# Reading a minibinder interface, side chain by side chain

The target is an SMI1/KNR4 family protein from Priestia.

Target sequence: MNIEIKNNSKPANLQEIQSFEEEWNIELPDDYKEFLLKTNGGNPTIRRFQTLDKKITSSLTSILPFTREVHKNVQNVFLAFHSNHIIPDNFLIIGEDPIDNKICLSLSGEDAGAVYYWSLDMEDIYEEEYEPSNTHFSLISYSFEDFIKSLKDK

Starting binder sequence: VYESDLPPEERERVSAIVAASFREILRALKPEGTSAELIEAFFRVAREKGLSEAGLVIGYQQLLILLPSIEARRRARAQ

This is the structural model for those sequences.
């Protein structure tokens, strides 16, 4: 079932997506790129999800748009978190929950395309010995499309 | 101004200065610093470290992205 998404941006430009992939030497999952080329972010009206282990329940408050017309966009968020070495290199932030925890896509490895919930303790990033790690990531779904289909109103 | 508009060497230098400035400021101000105080401190330290106008814009853009996560975590801990 497709869900209604409000406040979405105009369809992304494929060449701009490809330039982003080339700049950072990453490959975005095809189902996520199809989403960007059509809906491109926004606020789902049905937004509740649970991690696969059922330990965490949260809401997808927003999906980040791929566009220079909005400041909080996929590219700027990627730059901020990756350039400051806050997030492991293989994750792309694609969305946020009500307390600004992140919904992320894995870009590589055996779990490429999988969706994770990331609850970073921001106090940890201030420590000089901080290194990003996977220990704060909780699996939600095996693909972006499956994640979107799994959203519920309660 | 986007970071991708800079030559690669300049992008790396700008990013390194922004990262060093940001973490230094956050360590100096936590846990009691406000977002306004963080923004003021960022610009003061970044100028002292010689960040160009393009670098200041990029660093400010990064700061605006990171601040909501900091504030949300502080509210969650207060519960």
């Amino acid at each position: 079932m497709n869900i209604e998404i409000k406040n979405n941006s105009k369809p992304a430009n494929l060449q701009e997506i490809q330039s982003f992939e080339e700049e950072w030497n990453i490959e975005l999952p095809d189902d996520y790129k199809e989403f960007l080329l059509k809906t491109n972010g926004g606020n789902p009206t049905i937004r509740r999800f649970q991690t696969l282990d059922k330990k965490i329940t949260s809401s997808l408050t927003s999906i980040l748009p791929f566009t220079r017309e909005v400041h909080k966009n996929v590219q700027n968020v990627f730059l901020a978190f990756h350039s400051n070495h806050i997030i492991p290199d293989n994750f792309l932030i694609i969305g946020e929950d009500p307390i600004d925890n992140k919904i992320c896509l894995s870009l590589s490895g055996e779990d490429a395309g999988a969706v994770y919930y990331w609850s970073l303790d921001m106090e940890d990033i201030y420590e000089e010995e901080y290194e990003p790690s996977n220990t704060h990531f909780s699996l939600i779904s095996y693909s972006f499309e499956d994640f979107i289909k799994s959203l519920k109103d309660k | 101004v986007y970071e991708s508009d800079l030559p690669p060497e300049e992008r790396e230098r700008v990013s390194a200065i922004v990262a060093a400035s940001f973490r230094e400021i956050l360590r100096a101000l936590k846990p009691e610093g406000t977002s306004a105080e963080l923004i003021e401190a960022f610009f003061r330290v970044a100028r002292e470290k010689g960040l160009s106008e393009a670098g200041l814009v990029i660093g400010y853009q990064q700061l605006l992205i990171l601040l909501p996560s900091i504030e949300a975590r502080r509210r969650a801990r207060a519960q």

All structures and binding effects here are computed, not measured.

## The binder's loops

The first candidate carries S4A, near the binder's N-terminus. Think of it as neutral for predicted binding. Serine only grazes target E23 and alanine has no lasting contact, so there seems little to lose. The start remains the working design, the best so far and the basis for the next candidate.

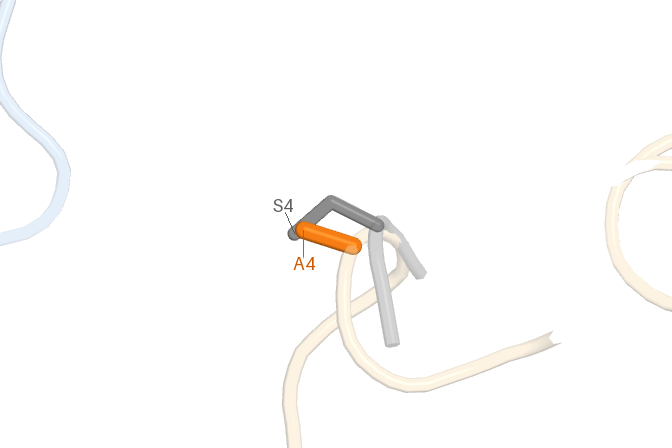
S4A, with the old binder overlaid on the new pose, the old side chain gray and the new orange; target residues, otherwise blue, are too distant to appear. In every panel, a dashed line is a polar contact in that particular model; the text goes by what most predictions agree on, which may be fewer bonds.

E32G, in the loop after helix 1, is classed as affinity-neutral in the prediction. Neither residue holds on to the target. Some helix 3 contacts rearrange without apparent net effect, and E32 stays.

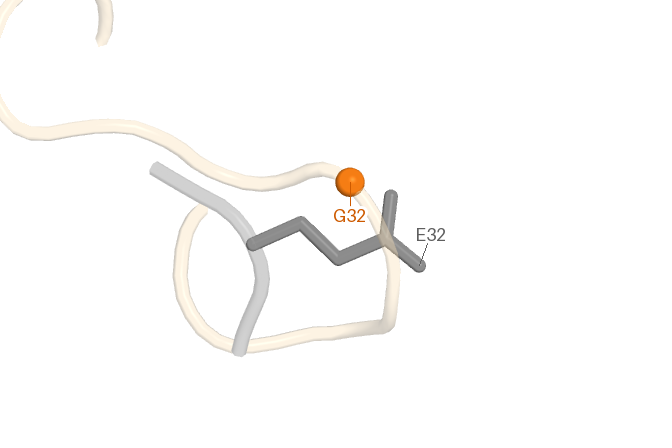
E32G, with no target residue near enough to draw.

## Helices 1 and 3 against the target

Per the model, L26F with R73K greatly enhances recognition of the target. On helix 1, leucine rests against target Y126, while the larger phenylalanine also reaches I125. On helix 3, lysine keeps arginine's hydrogen bonds to target N101 and the L120 backbone but drops the one to the I99 backbone. Fuller hydrophobic packing is a plausible cause, though neither substitution is tested alone. Both enter the working design.

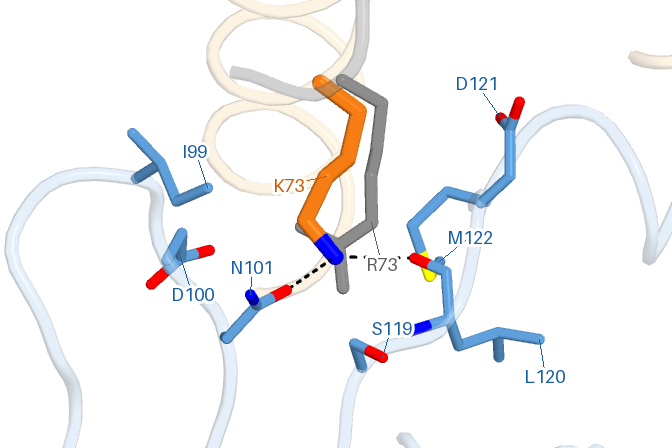
R73K among target I99, D100, N101, L120 and M122.

Against the target, the P68D variant is predicted to perform better than the working design. Proline on helix 3 only brushes target D100, and aspartate brushes K72 as well. Removing a proline may relax the helix, and a negative charge may suit that lysine. Binder A72 and A76 also settle against target D100 and I99, respectively. P68D is carried forward.

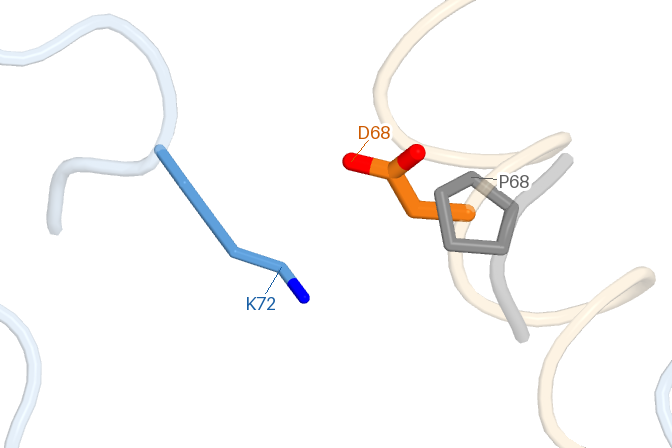
P68D beside target K72.

Together, E3L, Q62F and I65W sharply weaken predicted binding. In the N-terminal loop, L3 still meets target L79. On helix 3, F62 loses glutamine's hydrogen bond to target N84, and W65 leaves target A80 and F81 while reaching H71. The binder shifts, and its L66 also loses A80 and F81. The new rings may be too bulky together, and the candidate is set aside.

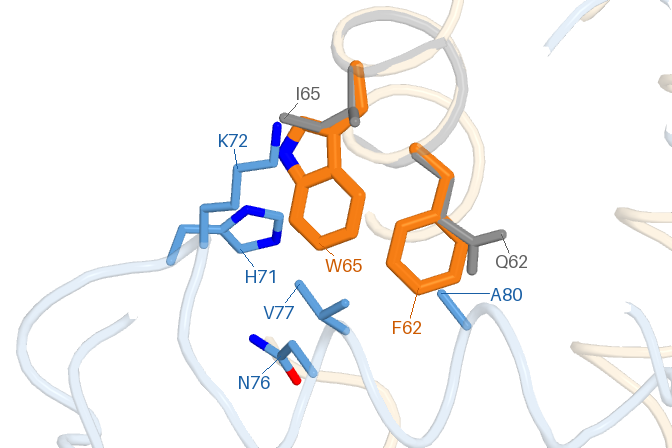
I65W and Q62F near target H71, K72, N76, V77 and A80, with the old binder overlaid on the new pose.

## Around target M122 and Y126

Think of K30G, in the loop after helix 1, as an upgrade to predicted binding. In the working design this lysine has no stable partner, and glycine merely skims target Y126. The contacts do not explain the gain, though glycine may let the loop turn more comfortably. G30 joins the working design.

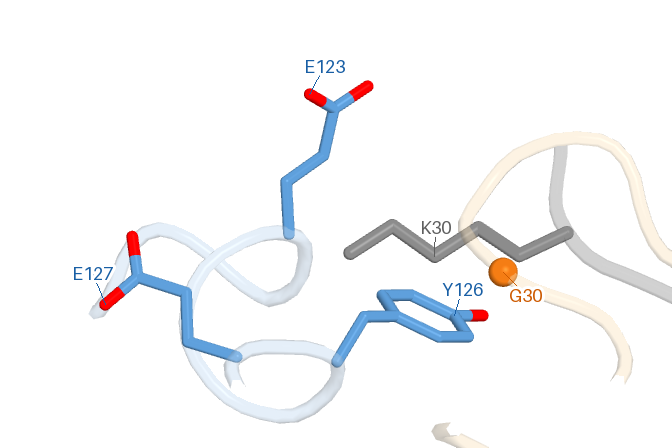
K30G near target E123, Y126 and E127.

For L66V on helix 3, the computed classification is affinity-neutral. Leucine lies against target A80, F81 and I86, whereas the shorter valine retains only I86. A smaller hydrophobic side chain apparently suffices, a reminder that lost contacts need not carry a cost. L66 stays.

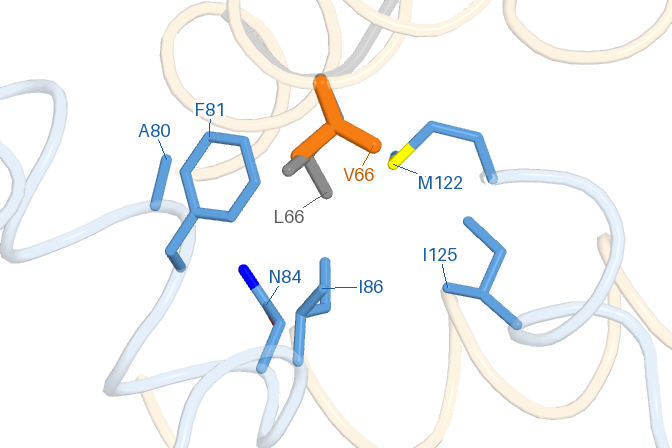
L66V among target A80, F81, N84 and I86.

Per the model, I70Y on helix 3 probably impairs recognition. Isoleucine fits against target M122 and I125; tyrosine keeps M122 but trades I125 for Y126. Binder F26 loses I125 too, suggesting that the added ring disturbs a patch shared by helices 1 and 3. I70 is retained.

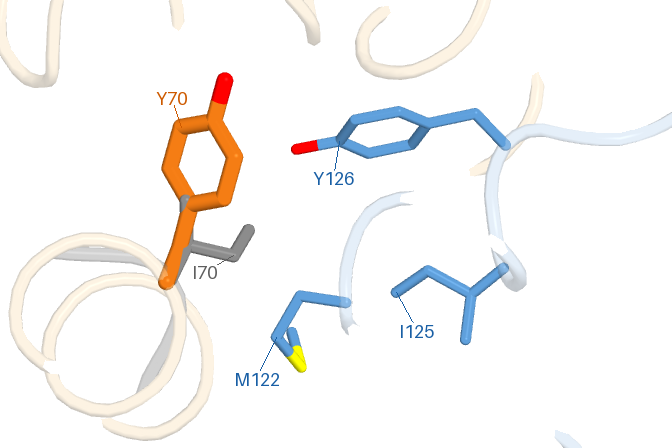
I70Y against target M122, I125 and Y126.

## The N-terminus and the polar rim

The variant with Y2I, E3Y and I25V is predicted to outperform the working design. In the N-terminal loop, I2 largely lets go of target R68. Y3 removes a negative charge from beside target E23, keeps L79 and adds packing with W24. Position 25 on helix 1 has no lasting contact either way. Exchanging repulsion for aromatic packing is an attractive explanation, but the credit belongs to the group, and all three are carried forward.

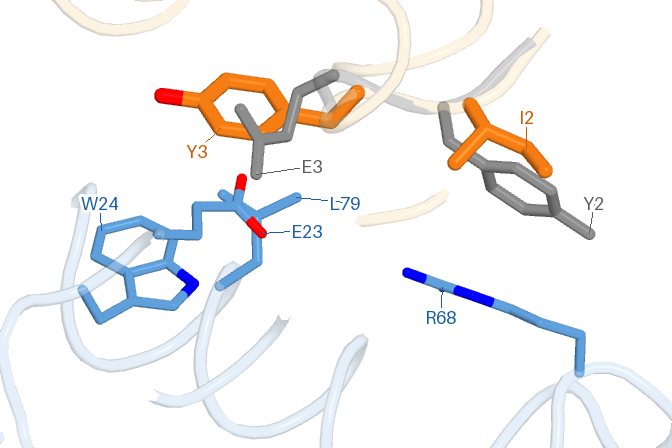
E3Y and Y2I with target E23, W24, R68 and L79.

Combining F22Q, P31R and Q61T greatly weakens modelled binding. On helix 1, Q22 gives up phenylalanine's packing with target N84. In the following loop, R31 forms salt bridges with target E123 and E127 but loses proline's contact with Y126. On helix 3, T61 meets target N76 instead of grazing H71. Binder F26 also loses target I125, so lost packing may outweigh the new charge pairs. None is kept.

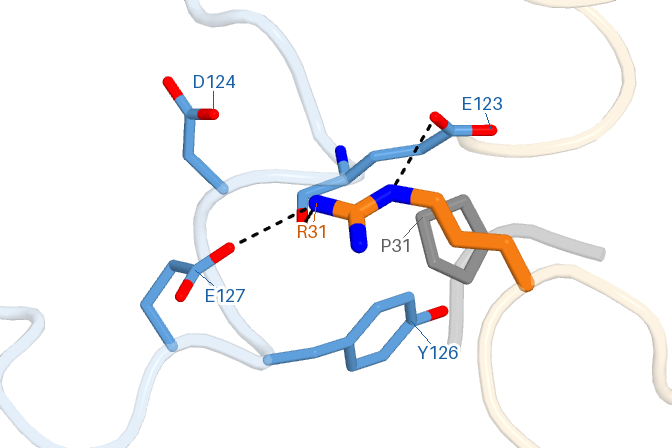
P31R near target E123, D124, Y126 and E127.

S4A now returns on the current working design; think of it as neutral for expected binding. This time the loop serine has a hydrogen bond to target E23, which alanine cannot make. Such a bond may be worth little where water can replace it. S4 stays.

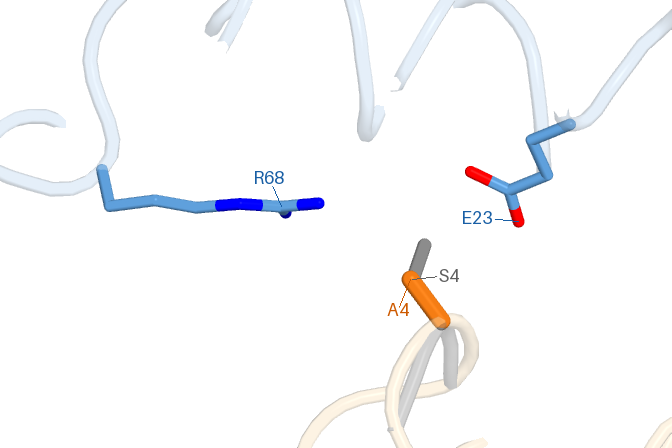
S4A beside target E23 and R68.

The candidate with R23Y, P31G and Q62H is classed as strongly affinity-reducing in the prediction. On helix 1, Y23 hydrogen-bonds to the target backbone at N84, where arginine used E128. G31 loses the loop's packing against target E123 and Y126. On helix 3, H62 keeps target L79 and A80 but lacks the hydrogen bonds to S83 and N84. Consecutive glycines may leave the loop too loose, although no single cause is isolated. The working design stands.

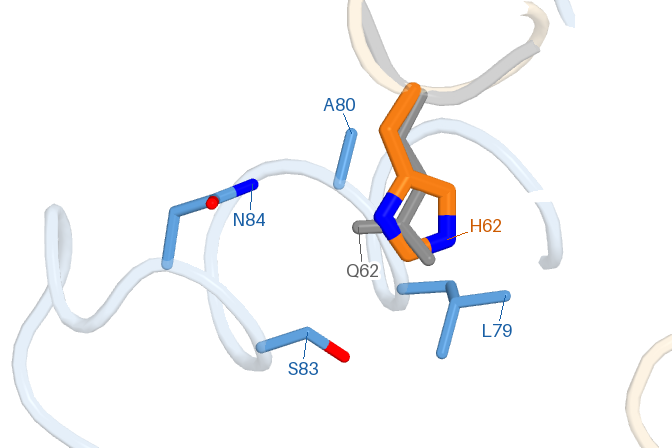
Q62H facing target L79, A80, S83 and N84.

## The loop after helix 1 and the face of helix 3

Per the model, G30Y probably impairs recognition of the target. Glycine only skims target Y126, while tyrosine leans on E123. However, binder P31 loses target E123 and Y126, and binder F26 loses I125. The ring seems to gain its contact at its neighbours' expense, so G30 remains.

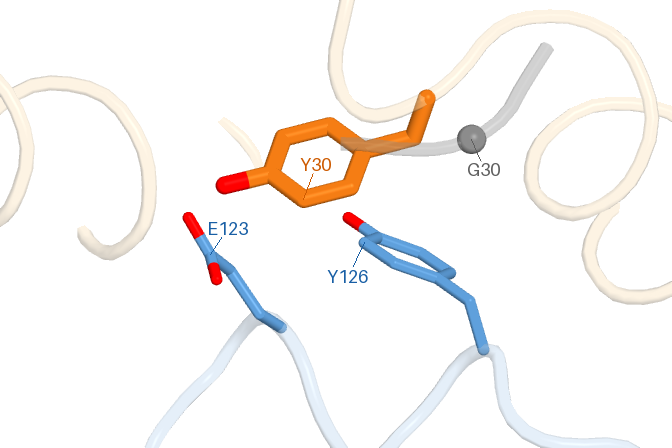
G30Y with target E123 and Y126.

The variant pairing P31W with I65F is predicted to perform on par with the working design. In the loop, W31 keeps target E123 and Y126 and adds M122. On helix 3, F65 keeps isoleucine's partners and adds target N76, while binder L66 loses target A80. These rings appear tolerated together, though their effects could offset each other. Neither is adopted.

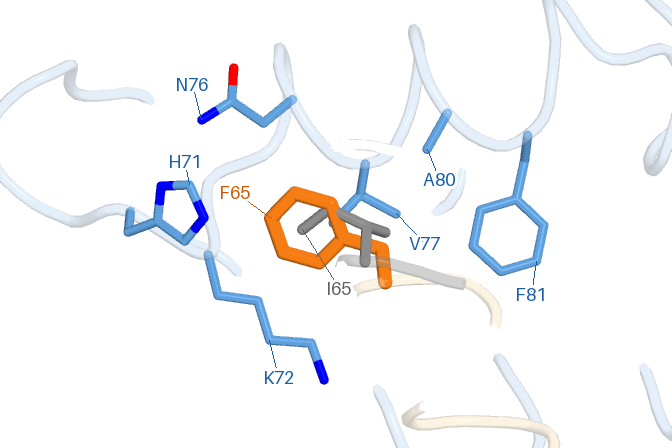
I65F among target H71, K72, N76, V77, A80 and F81.

Q62S on helix 3 has essentially no effect on predicted binding. Serine still touches target A80 but gives up packing with L79 and the hydrogen bonds to S83 and N84. Those bonds therefore look dispensable, perhaps helped by a new one from the backbone of binder A19 to target N84. Q62 stays.

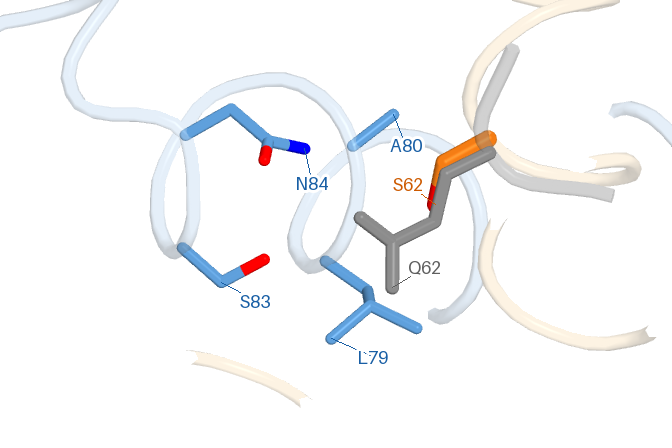
Q62S facing target L79, A80, S83 and N84.

## Along the helical binding face

Think of R23H on helix 1 as neutral for modelled binding. Arginine hydrogen-bonds to the backbone of target E128, and histidine rests against that residue instead. Neither the long side chain nor its bond seems essential. The working design keeps R23.

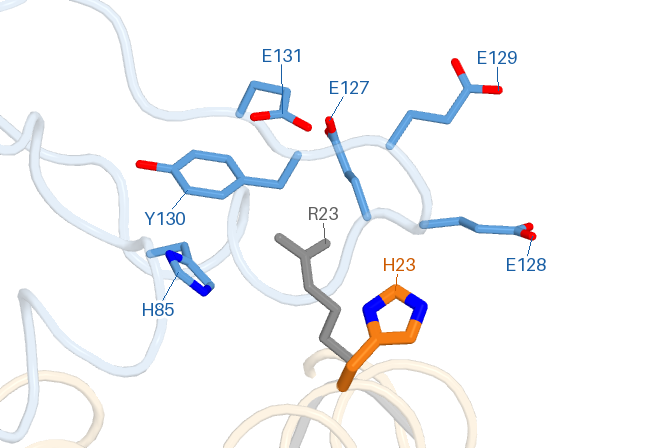
R23H near target H85 and E127 through E131.

For F26D, Q61H and K73N together, the computed classification is strongly affinity-reducing. On helix 1, D26 keeps target Y126 but loses I125, putting a charge beside a hydrophobic patch. On helix 3, H61 meets target H71 more fully, while the shorter N73 loses the hydrogen bonds to target N101 and the L120 backbone. Either loss could matter, and all three substitutions are dropped.

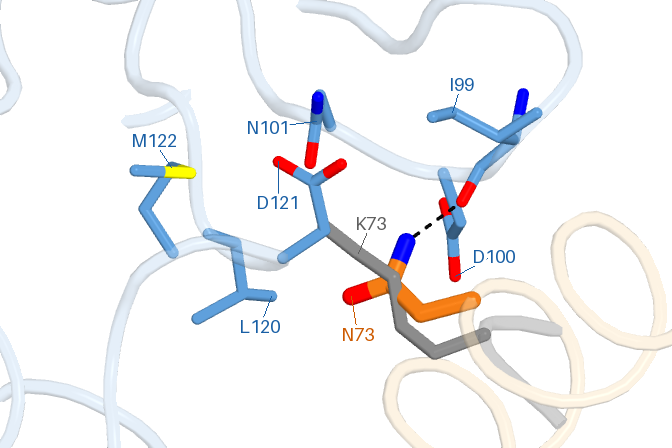
K73N with target I99, D100, N101, L120, D121 and M122.

Per the model, combining Q61N, I65Y and I70Y on helix 3 severely impairs recognition. N61 loses a faint contact with target H71. Y65 hydrogen-bonds to target N76 and the H71 backbone but leaves V77, and Y70 adds target Y126 to M122. Binder L66 and S69 lose target A80 and K102, respectively, which suggests crowding. I70Y is already unfavourable alone, so the share due to the others is unclear. None is kept.

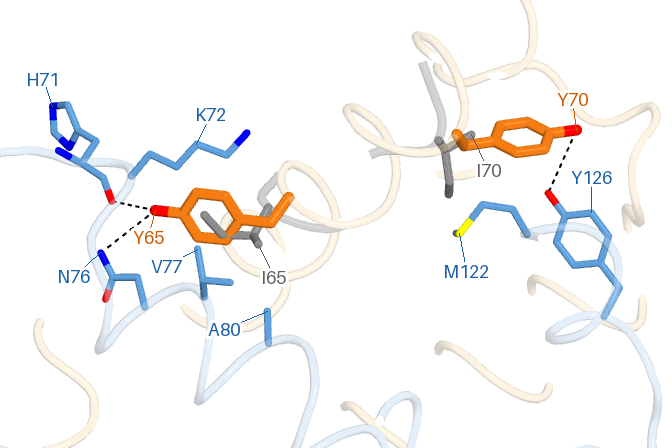
I65Y and I70Y with target H71, N76, V77, M122 and Y126.

The combination of S4K, A19I and G30S weakens predicted binding. In the N-terminal loop, K4 lies against target E23 without serine's hydrogen bond, and binder R11 loses its salt bridge to that glutamate. On helix 1, I19 presses on target S83, which alanine only grazes, while S30 skims target Y126 as glycine does. The lost salt bridge or a less flexible loop could be responsible. The working design is unchanged.

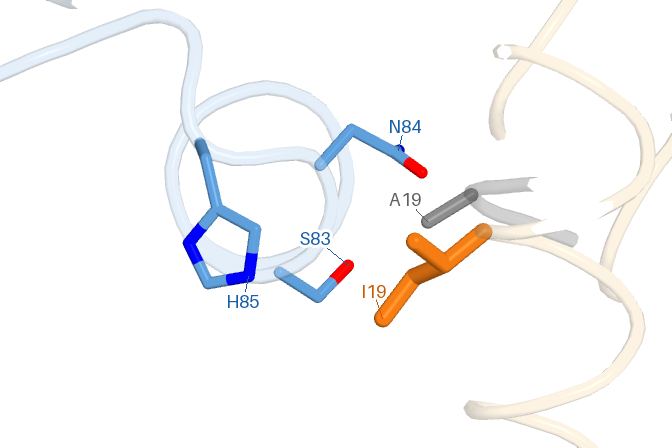
A19I beside target S83, N84 and H85.

## The interface as a whole

The best design overall carries Y2I, E3Y, I25V, L26F, K30G, P68D and R73K. It is predicted to bind far better than the start, with a confidently modelled interface.

Its sequence: VIYSDLPPEERERVSAIVAASFREVFRALGPEGTSAELIEAFFRVAREKGLSEAGLVIGYQQLLILLDSIEAKRRARAQ

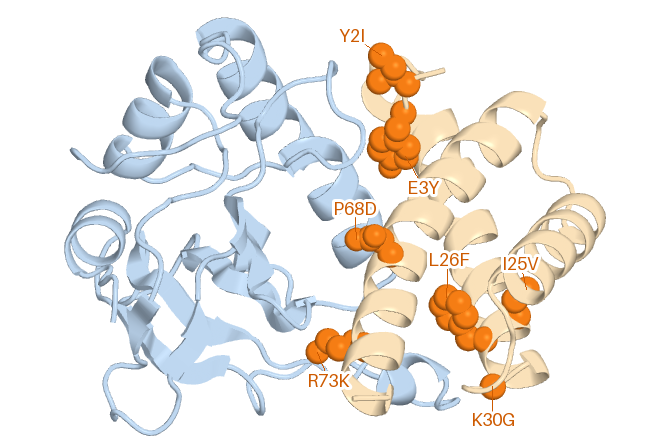
The final complex, with the target pale blue, the binder pale orange and side chains that differ from the start as orange spheres.

The predictions favour a hydrophobic face on binder helix 3, with I65 against target V77 and A80, L66 against F81 and I86, and I70 against M122. Valine is tolerated at binder position 66, as is phenylalanine at 65 alongside W31. Polar binder residues complete this face: D68 pairs with target K72, S69 hydrogen-bonds to D100 and K102, and K73 reaches N101 and the L120 backbone.

Around target I125 and Y126, the favoured binder has an aromatic F26, glycine at 30 and a residue at 31 that preserves packing with Y126. Near its N-terminus, it sets an uncharged aromatic Y3 against target W24 and L79, with R11 nearby pairing with target E23. Several of these preferences rest on grouped substitutions or on contacts alone.

The side-chain hydrogen bonds at binder positions 4, 23 and 62 each appear optional. The predictions argue against tyrosine at 30 or 70 and, less directly, against large rings at both 62 and 65, an acid at 26 or a short side chain at 73. Above all, they favour keeping the packing around target I125 and Y126 intact over adding a contact nearby.